Biochemist: The target is the head-to-tail stopper: MTFPAQFDVQYEKYRAGAKNAHGNAVDAWDPPVPRKVIGWGPPQSSQPEPKLAGHDREVVDIEVMVPPDWTSGHRDRITLPGEGITQQIGGVESTAGNPFGWVPGHIINVRRVDG

The starting nanobody, numbered sequentially like the target, is: DVQLVESGGGLVQAGGSLRLSCAASGFTFNLLFEYWGRQAPGKGREWVSGIIRLGGIKAYASSVKGRFTISRDNAKNTLYLQMNNLKPEDTALYYCVKALRNKVGKDDKSKRYNYWGQGTQVTVSS

Modelled complex:
Amino acid sequence: MTFPAQFDVQYEKYRAGAKNAHGNAVDAWDPPVPRKVIGWGPPQSSQPEPKLAGHDREVVDIEVMVPPDWTSGHRDRITLPGEGITQQIGGVESTAGNPFGWVPGHIINVRRVDG
Amino acid sequence: DVQLVESGGGLVQAGGSLRLSCAASGFTFNLLFEYWGRQAPGKGREWVSGIIRLGGIKAYASSVKGRFTISRDNAKNTLYLQMNNLKPEDTALYYCVKALRNKVGKDDKSKRYNYWGQGTQVTVSS
């Protein structure tokens, strides 16, 4: 039993190694597709310090809780209702390993893109 | 130094109600999620109900859906389980579980901690 994935979002997979018509490297994403997530919100912490994620220790703006079968990666984009376009920092953070063997879903750490 | 204390269990007749509480002291940060689990004699551990996002999203095992309600008081950092229409098969030791991650500023994949208390016994007689 998992949390219900009831919120529609738009997901864009990052395409590494994309080039323009002149052969120059560019950032590119696949066309947006709808996916469902459990919910999102500010990073959960009892401390005032910001949450960091990924190799470069980027500041996490939002945690997105996703279903257990979710796949995504660094730099993928997720457009959240009311939050705009966000970009994933690092990989999917697993929530497995609890004493009751329950896997409620996973967490993706994202930053806002409009900065 | 995180201490969790479950309370509110007891002996009750079938059809009755109980409200379990989970109080925490020495609380840590990076709370991922909270839930109630239970273990009956001679049976494995069973997840009962969970809550994330400080109460915004809730889930229930099919065996308790419609009868049990999970909630929390964010000001008191206290987790609750309201159990109505109790049945003999609900007899178990009930545990409050909190799942946390390492400190902010550490690798988000490095380590997770699960904390649970001693449990509170619920016994439902027919």

How does it sit?

Structural biologist: All the structures and binding outcomes here are computed, not measured. Binder Tyr35, Val97 and several framework residues gather around the target loop carrying Pro99, Phe100 and Trp102. CDR2 covers target Phe3, Ile38 and Met65, while binder Arg53 and Arg101 form salt bridges with target Glu63. Each step modifies the parent, the best design so far.

Biochemist: Binder Leu54 rests on target Gln44, and binder Lys103 has no steady partner. What are L54F and K103Y likely to do to binding?

Structural biologist: Likely nothing, so the parent stays. The pose shifts, with Phe54 meeting target Met65 and Tyr103 meeting target Ser45. Binder Arg101 loses its bridge to target Glu63, perhaps cancelling those gains.

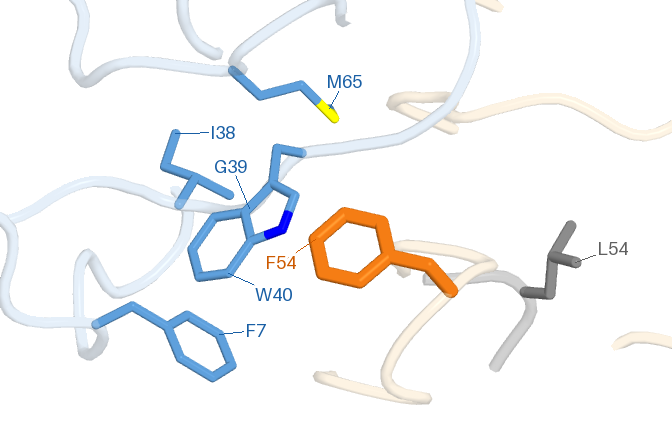
L54F near target Ile38, Trp40 and Met65, with the old binder laid onto the new pose (old side chain gray, new orange, target blue). In every panel, a dashed line is a polar contact in that particular model; only those that persist from model to model count as bonds in the text.

Biochemist: Binder Ile57 touches target Ile38, while Asn114 contacts target Asn98 and hydrogen-bonds to the neighbouring Gly97 backbone. How does the I57Y, N114I variant compare?

Structural biologist: It's predicted to bind much like the parent, which stays. Tyr57 adds target Phe3, while Ile114 keeps its packing but loses the hydrogen bond, plausibly an even trade.

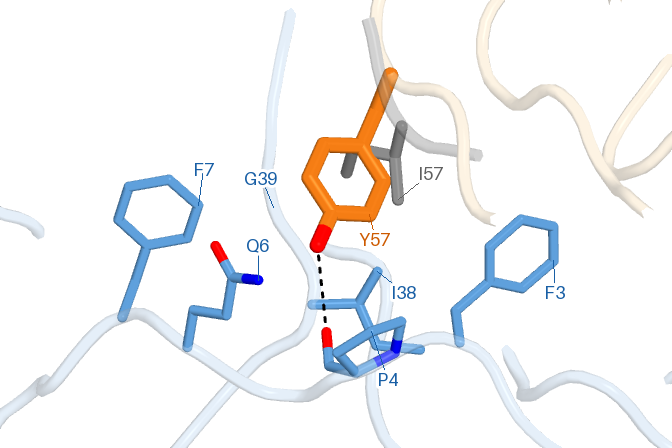
I57Y beside target Phe3, Pro4 and Ile38.

Biochemist: Binder Leu31 grazes target Gln44, Ile51 grazes target Phe3, and Ile57 leans on target Ile38. True or false: L31D, I51R and I57S together weaken binding.

Structural biologist: False; predicted binding is roughly equal, and none is kept. Ser57 lets go of target Ile38, but a shifted pose brings binder Leu54 onto target Gly39 and Trp40, which may compensate.

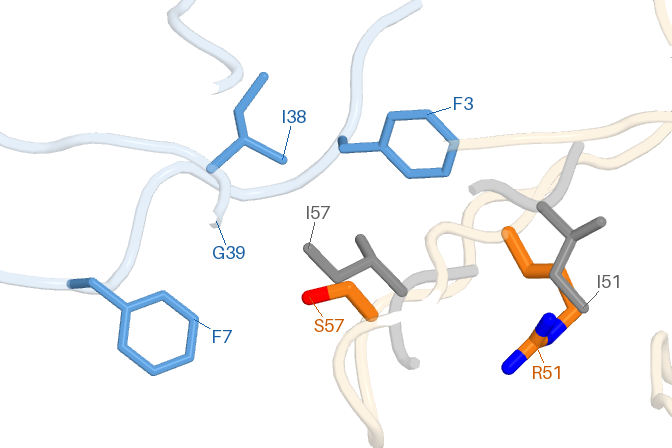
I57S and I51R near target Phe3, Phe7 and Ile38.

Biochemist: Binder Gly50 brushes target Phe3, Val104 contacts target Lys51, and Asn114 bonds to target Gly97. Is binding better with G50N, V104I and N114I?

Structural biologist: No, it's predicted to be worse, so they're dropped. No reliable pose emerges to explain why. Since N114I is tolerated alongside I57Y, I suspect the others, perhaps crowding at position 50.

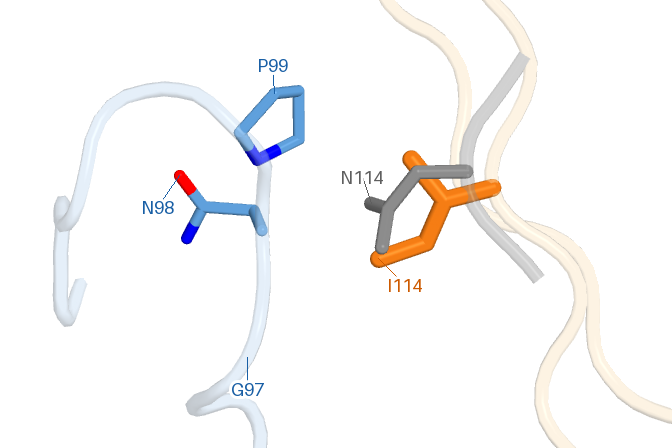
N114I near target Gly97, Asn98 and Pro99, with the variant laid onto the earlier pose.

Biochemist: Binder Ile52 lies against target Phe3 and Met65, and Leu54 against target Gln44. How's binding affected by I52T with L54F?

Structural biologist: Positively, in the prediction, making this the new parent. Thr52 keeps only target Phe3, while Phe54 spreads over target Gly39, Trp40 and Met65. Glycine leaves a strand's backbone exposed, which suits a flat ring. L54F brings no gain alongside K103Y, so the smaller threonine may help the ring settle.

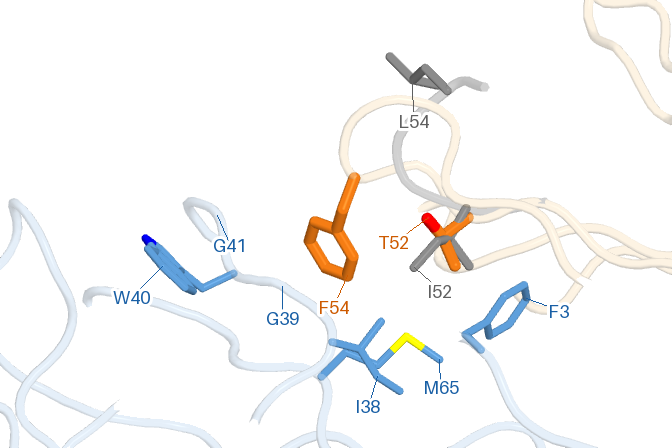
L54F and I52T near target Phe3, Gly39, Trp40 and Met65, with the old binder laid onto the new pose.

Biochemist: Binder Phe54 now covers that patch, and Asp107 skims target Arg57. Suppose F54Y and D107L are present. Is it a poorer binder?

Structural biologist: No, it's modelled as about equally good, and the parent stays. Tyr54 hydrogen-bonds to target Glu63 and reaches target Gly41 and Ile107. The cost of stripping water from its hydroxyl may offset that.

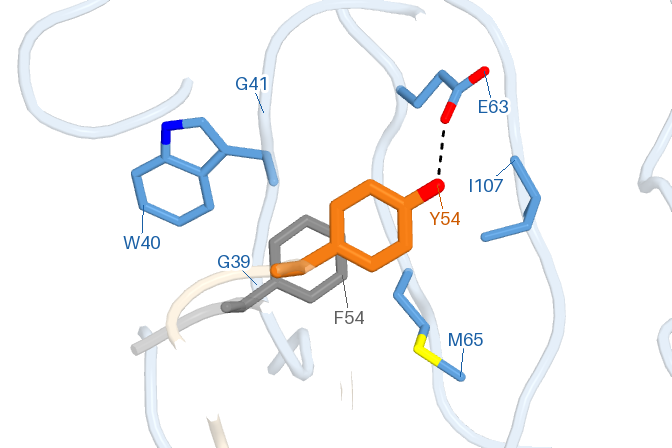
F54Y among target Trp40, Glu63, Met65 and Ile107.

Biochemist: Binder Asn30 makes a backbone hydrogen bond with target Gln44. Arg53 bonds to target Pro42's backbone and pairs with target Glu63, beside the patch under binder Phe54. What are N30F, R53F and F54D likely to do to binding?

Structural biologist: Likely diminish it, so they're discarded. Both new rings touch target Gln44, and Phe53 also meets target Met65, but the arginine's polar links vanish and Asp54 finds no lasting partner. Either loss could matter, and the pose moves too.

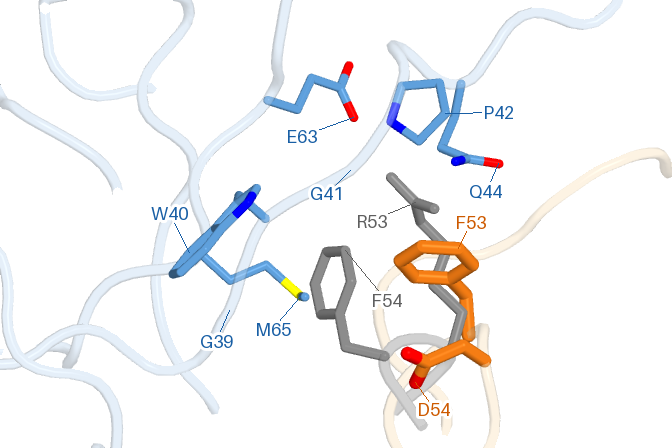
R53F and F54D near target Pro42, Gln44, Glu63 and Met65.

Biochemist: Binder Phe33 nestles among target Phe3, Met65, Thr95, Trp102 and Pro104. Binder Asp107 and Asp108 just reach target Arg57 and Gly54, respectively. Describe how the F33L, D107T, D108Y variant binds.

Structural biologist: Much like the parent, by prediction, so it isn't adopted. Leu33 retains only target Pro104, while Tyr108 picks up target Leu52, possibly making up the difference.

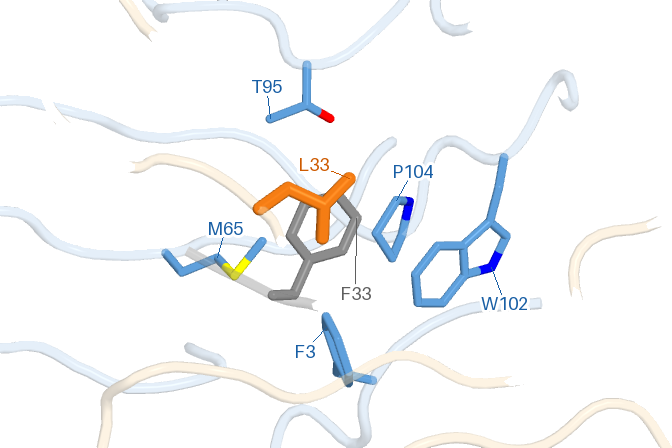
F33L among target Phe3, Met65, Trp102 and Pro104.

Biochemist: Binder Tyr35 hydrogen-bonds to target Asn98 and presses against target Phe100 and Trp102. Binder Phe54 covers its strand patch, and Asp107 skims target Arg57. True or false: Y35R, F54L and D107H loosen binding.

Structural biologist: True, predicted binding is far weaker, and the parent stands. There's no trustworthy pose. Removing two aromatic rings and putting a charge beside a hydrophobic loop seems costly, though no single change can be blamed.

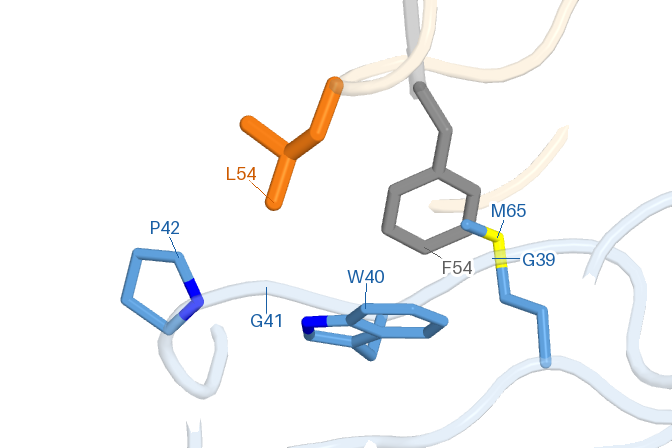
F54L beside target Gly39, Trp40 and Met65.

Biochemist: Binder Leu31 grazes target Gln44, Leu32 touches target Ile107, and Tyr35 holds that same loop. Is binding better with L31H, L32I and Y35F?

Structural biologist: Yes, it's predicted to be better, and all three carry forward. His31 remains peripheral, Ile32 adds target Met65, and Phe35 keeps the loop packing without the hydrogen bond. The hydroxyl looks dispensable, and a closer hydrophobic fit may explain the gain.

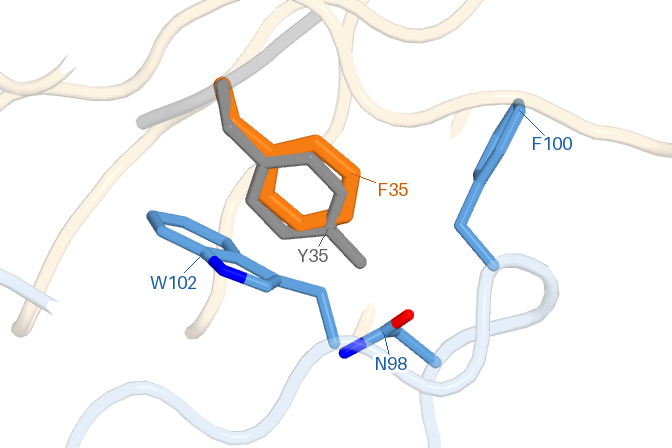
Y35F against target Asn98, Phe100 and Trp102.

Biochemist: Binder Ile57 now contacts target Phe3, Pro4 and Ile38, while binder Lys106 has no steady partner. How's binding affected by I57Y and K106Q?

Structural biologist: Very negatively, in the prediction, so neither stays. Tyr57 loses target Ile38, and Gln106 remains unengaged. That hardly explains so large a drop. I57Y is tolerated with N114I in the starting design, so context may matter.

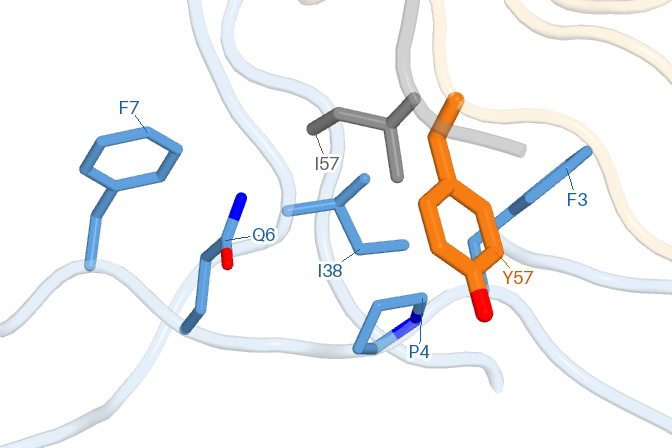
I57Y near target Phe3, Pro4 and Ile38.

Biochemist: Binder Asn30 now brushes target Gln44 through Ser46, Gly50 brushes target Phe3 and Trp102, and binder Ser110 makes no lasting contact. Suppose N30S, G50A and S110G are present. Is it a poorer binder?

Structural biologist: Yes, it's expected to be poorer, so they're dropped. Ser30 only grazes target Gln44, while Ala50 presses on both target rings. Its methyl may crowd them, consistent with the G50N variant, though Gly110 could also loosen CDR3.

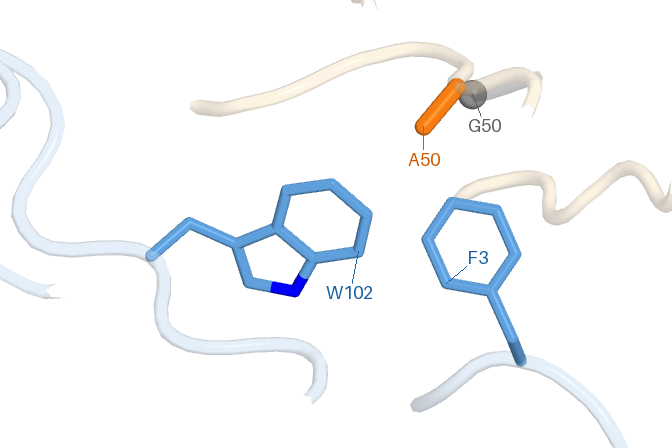
G50A beside target Phe3 and Trp102.

Biochemist: Binder Phe33 still fills the pocket around target Met65 and Trp102, and binder Lys103 is unengaged. What are F33S and K103Y likely to do to binding?

Structural biologist: Likely diminish it, leaving the parent in place. Ser33 keeps only target Phe3, and Tyr103 meets target Lys51. Small, polar serine probably leaves the pocket underfilled, whereas leucine at least supplies hydrophobic bulk.

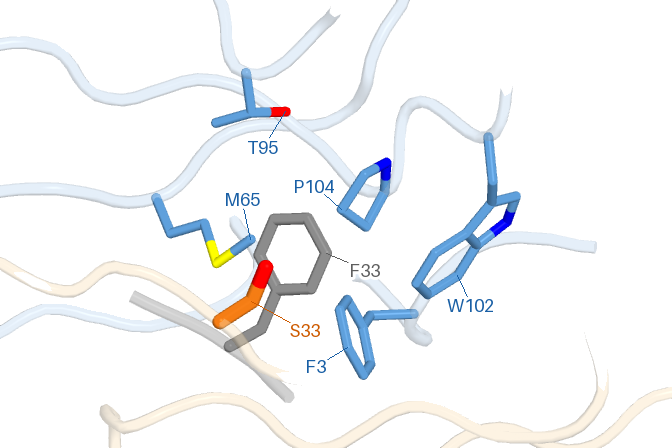
F33S among target Phe3, Met65, Trp102 and Pro104.

Biochemist: Binder Phe29 skims target Gln44 and Ser45, Ile32 sits on target Met65 and Ile107, and Arg112 grazes target Ser94 and Thr95. How does the F29Y, I32T, R112S variant compare?

Structural biologist: It's modelled as binding more weakly and isn't kept. Tyr29 has no steady contact, Ser112 hydrogen-bonds to target Ser94's backbone, and Thr32 keeps both partners. Threonine's hydroxyl may suit those greasy neighbours poorly, but the contacts don't settle it.

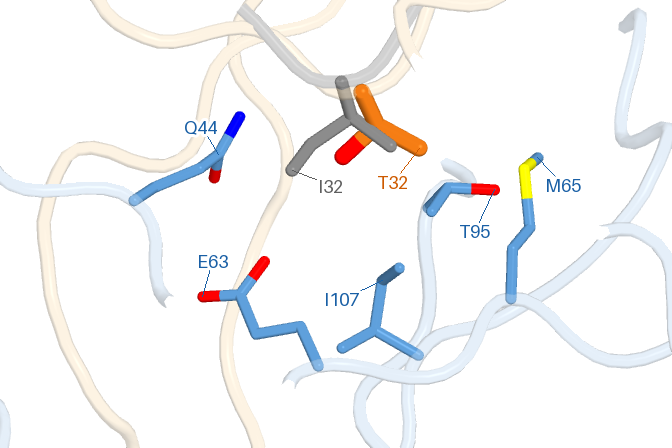
I32T near target Met65 and Ile107.

Biochemist: Binder Gly55 has no regular partner. Arg101 bridges to target Glu63 and Glu93 but lies against the target's positively charged Lys51. Is binding better with G55H and R101E?

Structural biologist: Yes, predicted binding improves, and both are kept. His55 lies on target Phe7, Gly39 and Trp40, while Glu101 makes no steady contact. The added packing, perhaps with relief of repulsion, seems to outweigh the lost bridges. Binder Arg112 pairs with target Glu63 here, although it too sits near target Lys51.

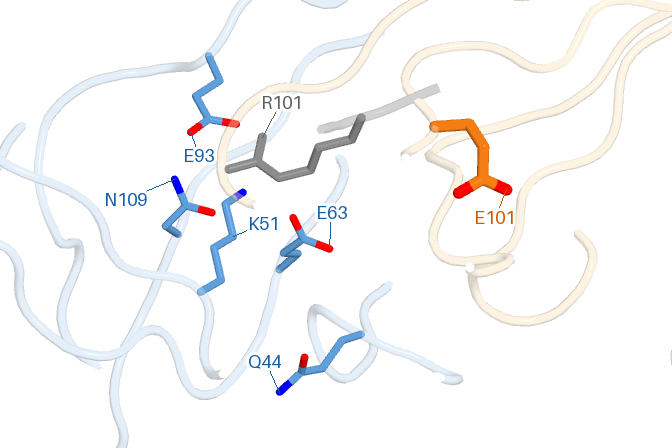
R101E near target Lys51, Glu63 and Glu93.

Biochemist: Which design is best overall?

Structural biologist: That one, carrying L31H, L32I, Y35F, I52T, L54F, G55H and R101E. It's predicted to bind far better than the start, with moderate confidence in the interface. Its sequence is: DVQLVESGGGLVQAGGSLRLSCAASGFTFNHIFEFWGRQAPGKGREWVSGITRFHGIKAYASSVKGRFTISRDNAKNTLYLQMNNLKPEDTALYYCVKALENKVGKDDKSKRYNYWGQGTQVTVSS

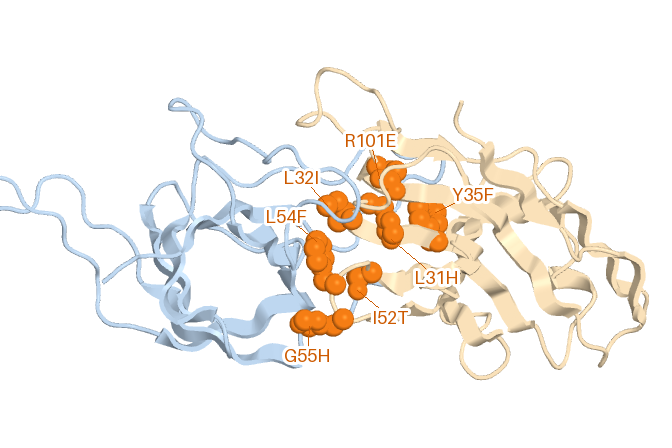
The whole final complex, with the target pale blue, the binder pale orange and the changed side chains as orange spheres.

Biochemist: So what does this target want from a binder?

Structural biologist: The predictions favor broad hydrophobic coverage. That means rings at binder positions 54 and 55 over target Gly39 and Trp40, with threonine at binder 52. It also means hydrophobic bulk at binder 32 and 33 around target Met65, and phenylalanine at binder 35 against target Phe100 and Trp102, supported by the framework. Binder Arg53 supplies a salt bridge to target Glu63 and, like binder Arg45 and Asn114, a hydrogen bond to the target's backbone.

They argue against enlarging binder Gly50, small polar residues at 32 or 33, arginine at 35, aspartate at 54 and, in the improved background, I57Y with K106Q. Because the changes come in groups, each of these preferences remains an inference.